User: Which surface of the target, a bacterial SnoaL-like domain-containing protein, does this 94-residue minibinder cover?

Target: MSVETVAKRLVALCREGKYEEAQKELYSKDAESIEPDGLPPGALGNVKGLDAIFEKGKKFQESIEQVHGGEISDPIVAGNWFSCIMTLDVTMKQYGRVNMSEVCVYHVNKDGKIDKEQFFYDVG

Starting binder: GKKLSIEEYAKEFFKEARKLEEQVKKQKGLSEEEAEKLVDEAAKKYRKILRRMAKQYKISLKEALAEIIEEPGGRFPYGAEAKEVRRAIKKLLE

Structure prediction before any mutation:
Amino acid sequence: MSVETVAKRLVALCREGKYEEAQKELYSKDAESIEPDGLPPGALGNVKGLDAIFEKGKKFQESIEQVHGGEISDPIVAGNWFSCIMTLDVTMKQYGRVNMSEVCVYHVNKDGKIDKEQFFYDVG
Amino acid sequence: GKKLSIEEYAKEFFKEARKLEEQVKKQKGLSEEEAEKLVDEAAKKYRKILRRMAKQYKISLKEALAEIIEEPGGRFPYGAEAKEVRRAIKKLLE
């Protein structure tokens, strides 16, 4: 699959809330997931491998009481990379209602699979 | 005090974190000095909760914080309304 096709497919699945399906279909088994520097102890951090990425996503989903809204931009593609902006308006079980906004960056390998996701958001 | 589970300590901690966020939301035009005072007060309350937990479980303050943050899945709120909460947590680690 081309990088543009991968990017559009990822965004389409994520817009439907099908995050795990997107990972199963589009990610390489050795994919890396990278968070910003400076997160507090215990926060979801960097992981390597698709199983670890599934577990990170599962922990996040289990922390949500209710989704009020969210938006994912159309992707922007450059070479073997694409990016989008994701926002979420959610009530977390332990914390309450929060708004999250991040830039998501993805790399597509020579086999047409995502092998790196990196998230950028303000840590404070 | 009484012995609490990690989940119960997390509830106490995040109750105080929500109070700080609500205080900040209520005060449009909050000066940096006023925000810092709220951050300092919240950090003191977080530290009290974490010290009780740390003593009970015989762990460090940093380890207690890590357990509390992981309890809601490790993704602490990072929205604009939560930045004062993040500052209070950061101050507690200093």

Advisor: It covers the target's P41–L44 loop, a helix bearing K59, F60 and S63, the Q94–Y95 loop, strand residue E102, and the tail around Y121 and V123. All structures and outcomes here come from computation, with nothing measured.

User: Is there any binding benefit from F14→Y, L65→E and A82→Y?

Advisor: None; they are a large predicted liability. Originally, binder F14 rests against target Q94 and Y95, binder L65 against target P41, and binder A82 grazes target Y95. The variant cannot be placed reliably, so a penalty for putting charge beside proline is only a guess.

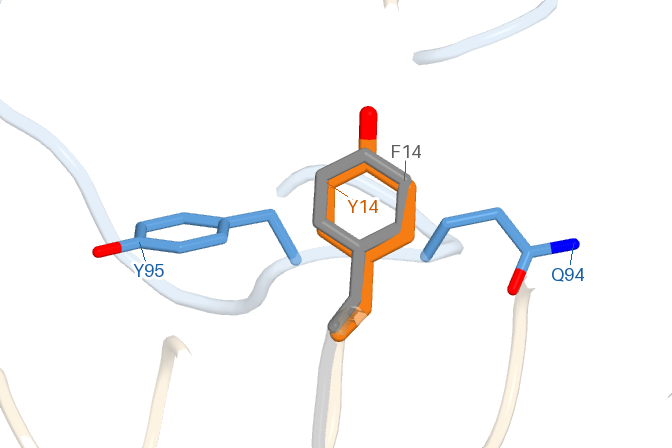
F14→Y, overlaid on the earlier pose, with the old side chain gray, the new one orange, and target Q94 and Y95 blue. Throughout, dashed lines are the polar contacts of just the one model drawn; a bond that most other predictions lack is treated as absent in the text.

User: Does a variant with K11→Q, A66→L and E71→I bind more tightly or more loosely?

Advisor: Much more loosely, by prediction. Binder K11 and E71 start out just brushing target Q94, while binder A66 sits against target P41. Leucine might crowd that proline, but there is no dependable pose to check.

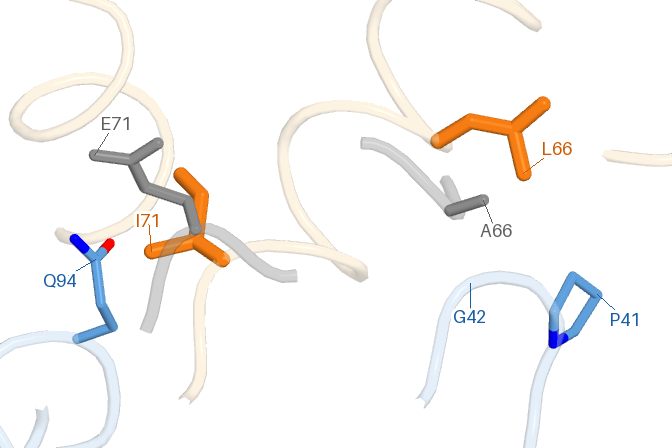
A66→L and E71→I with target P41, G42 and Q94.

User: Which way does affinity move with A66→L and V85→F?

Advisor: Sharply downward, in the prediction. Both swaps add bulk, beside target P41 and Y95 respectively, and the new contacts are uncertain. Suspicion falls on A66→L again, though it is not isolated.

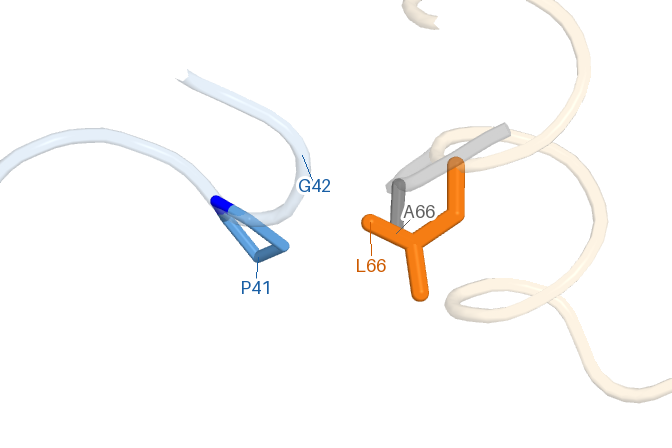
A66→L with target P41 and G42.

User: Are A17→V, K62→E and G74→N harmful or helpful to the complex?

Advisor: Harmful, as modelled, with no trustworthy placement. In the starting binder, A17 meets target Y95, K62 meets target P41, and G74 bonds backbone to backbone with target L44. That hydrogen bond may depend on glycine's conformational freedom.

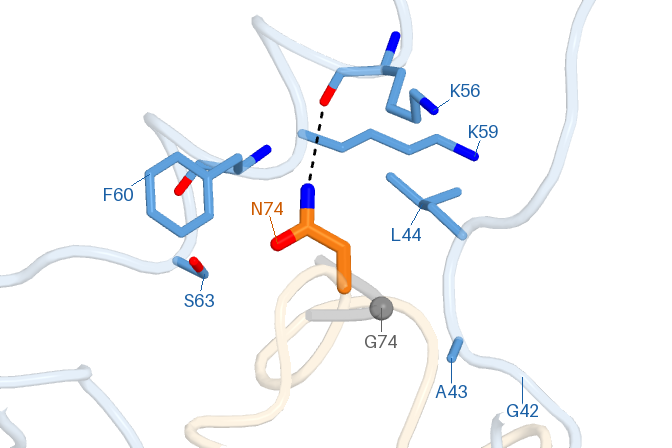
G74→N with target residues including L44, K59 and F60.

User: Do K62→D and E71→Q compromise binding?

Advisor: Yes, predicted binding suffers badly. Aspartate lacks the long carbon chain that binder K62 can lay against target P41, while glutamine removes a charge near target Q94. Without a credible pose, the cause stays open.

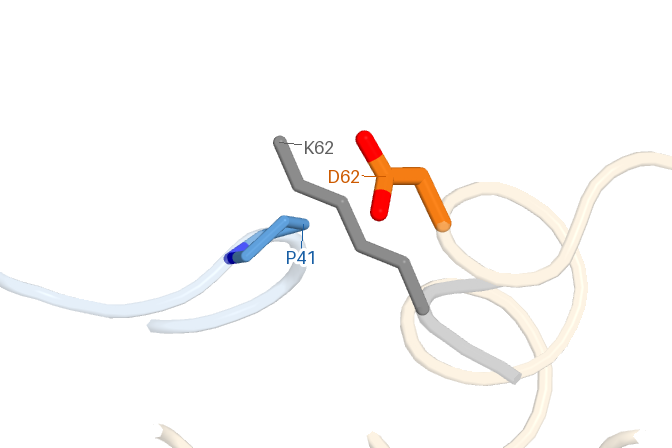
K62→D with target P41.

User: Any benefit from K11→H and E21→W?

Advisor: None; the computed loss is large. Binder K11 hardly reaches the target, but binder E21 both leans on target Y95 and hydrogen-bonds to it. Tryptophan may be too bulky there, though its placement is unresolved.

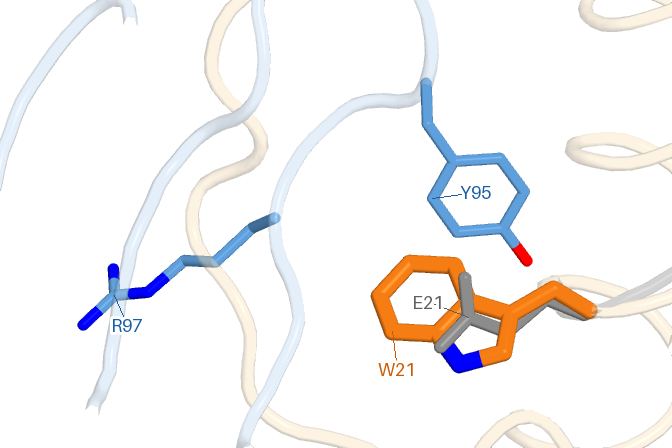
E21→W, overlaid on the earlier pose, with target Y95 and R97.

User: Is binding tighter or looser with P72→A, F76→V and K83→R?

Advisor: Tighter, by prediction, so this variant becomes the current lead. Binder A72 stays against target Q94 but loses proline's backbone hydrogen bond to target S63. Binder V76 and R83 make glancing new contacts with target P40 and G124 respectively, and binder R86 also gains G124. These small changes do not clearly explain the improvement.

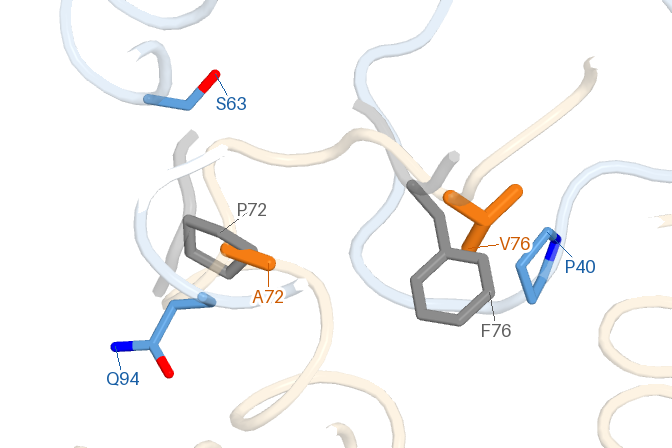
P72→A and F76→V with target P40, S63 and Q94.

User: Where does affinity go when that lead takes A17→D and G73→E?

Advisor: Steeply downward, as computed. Binder D17 presses a charge against target Y95 where alanine offers a methyl group. Binder E73 replaces a lightly touching glycine and pushes against the target helix, close to the like charge of target E62. The pose shifts, and binder R18 and E21 lose their hydrogen bonds to target Y95. Either new acid could be responsible.

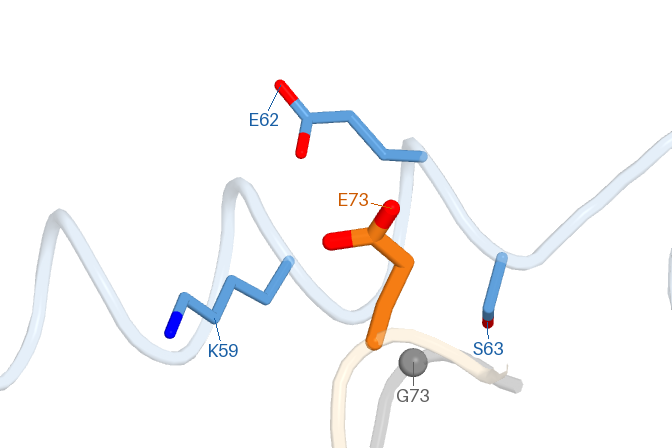
G73→E with target K59, E62 and S63.

User: Do I69→L and R86→V help or harm?

Advisor: They do great harm to predicted binding. Binder residue 69 moves from target G42 and A43 to P40 and G42. The short binder V86 still touches the target's tail but loses arginine's packing and hydrogen bond with target D122. New hydrogen bonds elsewhere apparently cannot compensate.

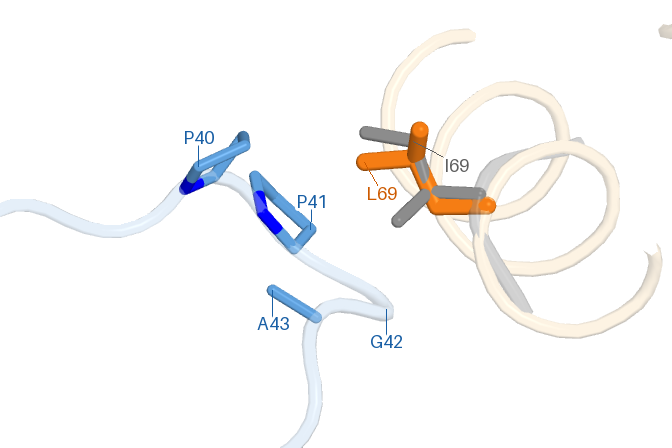
I69→L with target P40 through A43.

User: Do K62→D, I69→F and E71→Q compromise the current lead?

Advisor: Yes, expected binding weakens. Binder Q71 settles against target Q94, but binder D62 nearly lets go of target P41, and binder F69 trades target A43 for P40. A poorer fit around that loop is a plausible cause.

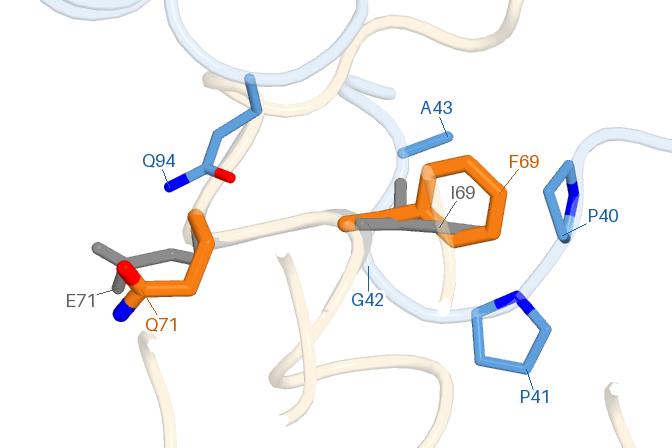
I69→F and E71→Q with target P40 through A43 and Q94.

User: Is anything gained from A17→L, E21→V and P77→V?

Advisor: No, they are a predicted liability. Binder L17 and V77 keep contact with target Y95, but binder V21 has no stable partner, and binder R18 loses its hydrogen bond to that tyrosine's backbone. Valine may be too short at position 21.

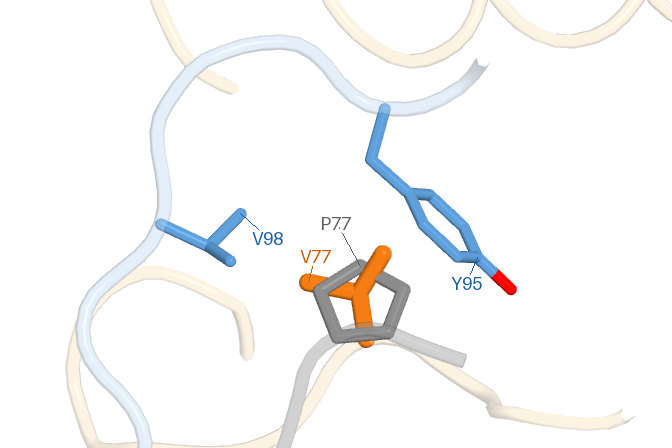
P77→V with target Y95 and V98.

User: Do F14→S and R86→Y tighten or loosen binding?

Advisor: They loosen it greatly, as modelled. Binder S14 hydrogen-bonds to the backbone of target Q94 but gives up phenylalanine's contact with target Y95, and binder R18 and E21 lose their hydrogen bonds to that loop. Binder Y86 gains target P40 and loses D122. A new polar bond seems a poor substitute for aromatic packing, though either swap may contribute.

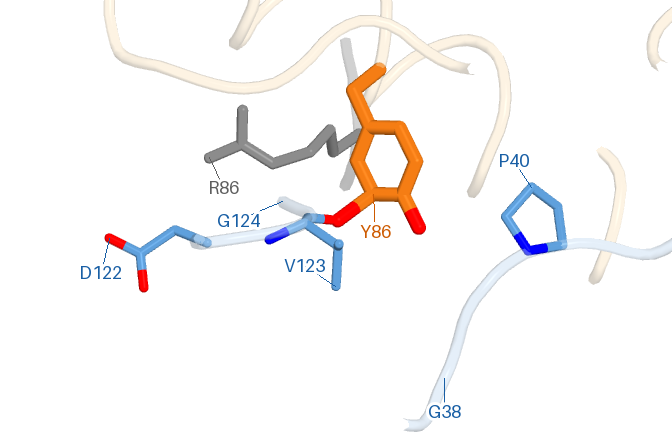
R86→Y with target G38, P40 and D122 through G124.

User: Which direction does affinity take with R75→V and Y78→R?

Advisor: Upward, by prediction, and both swaps join the current lead. Binder V75 keeps target F60 and adds M92, nonpolar partners that suit valine. Binder R78 retains tyrosine's contacts with target M100 and Y121, drops S101, and forms a salt bridge with target E102. Binder V76 also settles onto target P40. The pair plausibly matches both the greasy patch and the nearby charge.

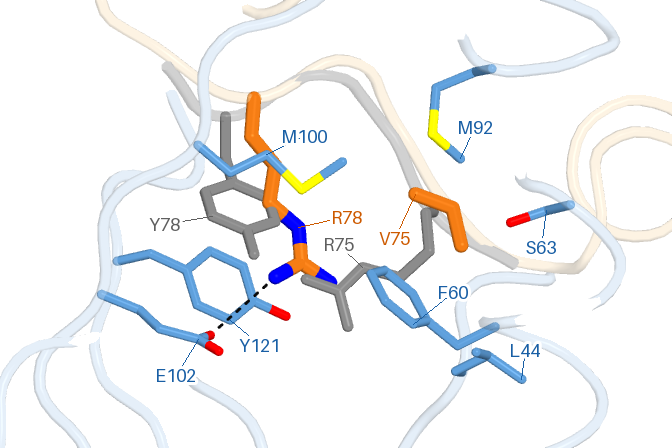
Y78→R and R75→V with target residues including F60, M92, E102 and Y121.

User: Are V76→M and R86→A helpful or harmful?

Advisor: Harmful, in the prediction. Binder M76 touches target P40 as valine does, while binder A86 keeps target V123 but loses G124. Reduced reach along the tail may account for it.

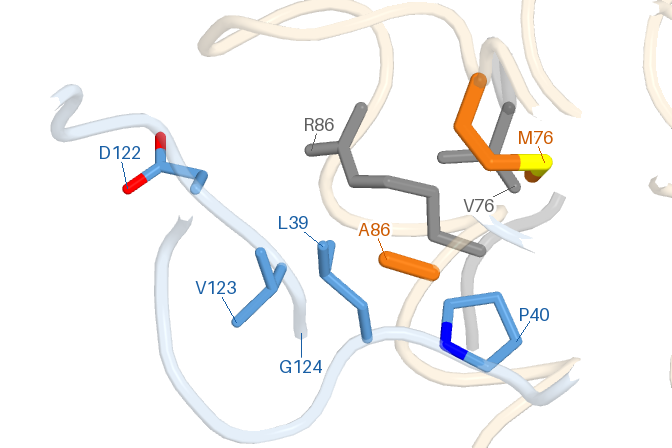
R86→A and V76→M with target L39, P40 and D122 through G124.

User: Is binding compromised by F14→N, A66→Y and R86→V?

Advisor: Yes, severely, as computed. Binder N14 hydrogen-bonds to target Q94 but leaves Y95, as does binder E21. Binder Y66 adds target G42 to its P41 contact, and binder V86 loses target G124. The echo of F14→S suggests that uncovering target Y95 is costly.

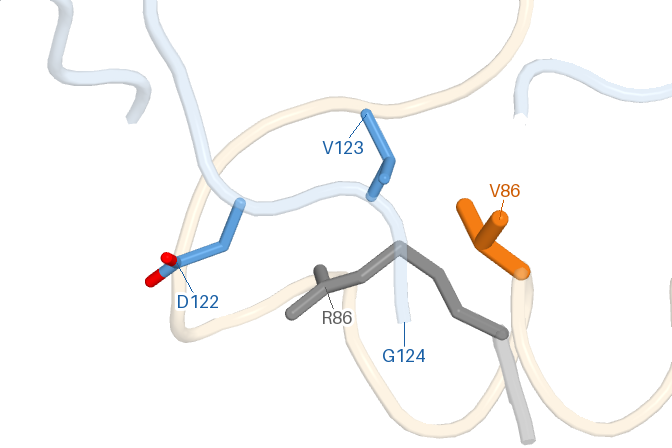
R86→V with target D122, V123 and G124.

User: Any binding benefit from L65→Y, I69→W and L93→P?

Advisor: None; predicted binding falls. Binder Y65 adds target P40, but binder W69 loses target A43, and binder P93 abandons leucine's contacts with target P40 and P41. Proline may also fray the helix end. Elsewhere, binder I89 comes off target P40, and binder E21 off target Y95.

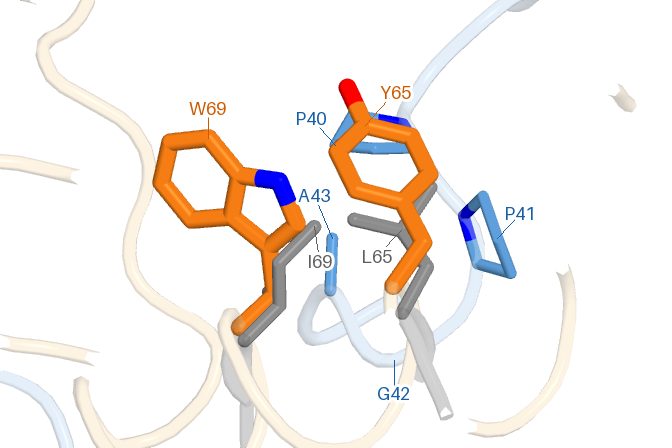
I69→W and L65→Y with target P40 through A43.

User: With E21→I, E71→Q and R86→M, is binding tighter or looser?

Advisor: Tighter than the current lead, by prediction, so all three swaps are kept. Binder I21 gives up the hydrogen bond to target Y95 but stays against it, suggesting that nonpolar contact suffices. Binder Q71 only skims target Q94, as glutamate does. Binder M86 keeps target V123 and exchanges G124 for P40, while binder R18 gains target G96 and binder K25 hydrogen-bonds to the backbone of target R97. No single swap can take the credit.

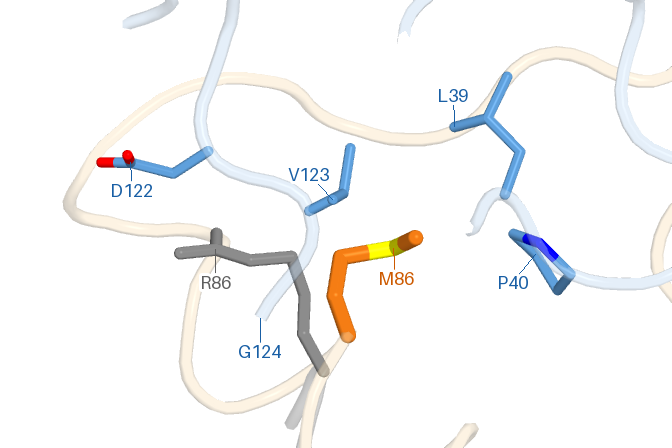
R86→M with target L39, P40 and D122 through G124.

User: Which design comes out best overall?

Advisor: That latest variant, carrying E21→I, E71→Q, P72→A, R75→V, F76→V, Y78→R, K83→R and R86→M. It is predicted to bind far better than the start, with a confidently modelled interface.

Final binder: GKKLSIEEYAKEFFKEARKLIEQVKKQKGLSEEEAEKLVDEAAKKYRKILRRMAKQYKISLKEALAEIIEQAGGVVPRGAEAREVMRAIKKLLE

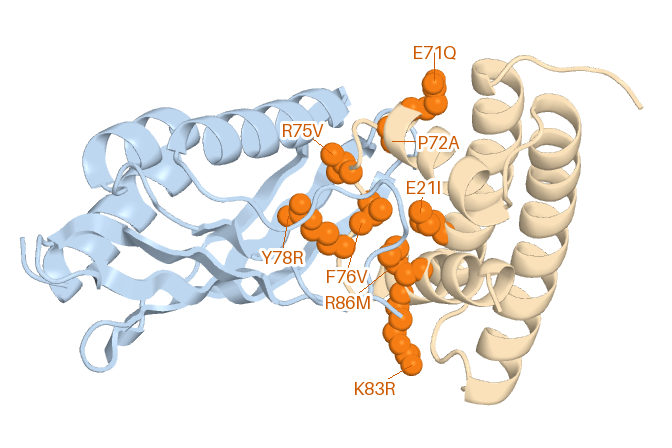
The whole final complex, with the target pale blue, the binder pale orange, and side chains that differ from the start as orange spheres.

User: What does this target want from a binder?

Advisor: The predictions favor nonpolar cover for target Y95, supplied by the binder's aromatic F14, small A17, I21 and P77, with binder R18 and K25 hydrogen-bonding to nearby target backbone. Around the target's P40–L44 loop, they favor the binder's long K62, small A66 and aliphatic L65, I69, V76 and L93, plus the backbone bond from binder G74.

They also favor a compact hydrophobic residue at binder position 75 against target F60, arginine at binder position 78 for target E102, and a long, flexible side chain such as methionine at binder position 86 beside target V123.

On the binder, the predictions disfavor variants with small polar residues at 14, acids at 17, 62, 65 or 73, extra bulk at 66, leucine or aromatics at 69, and alanine, valine or tyrosine at 86. Because every variant combines swaps, each preference remains an inference.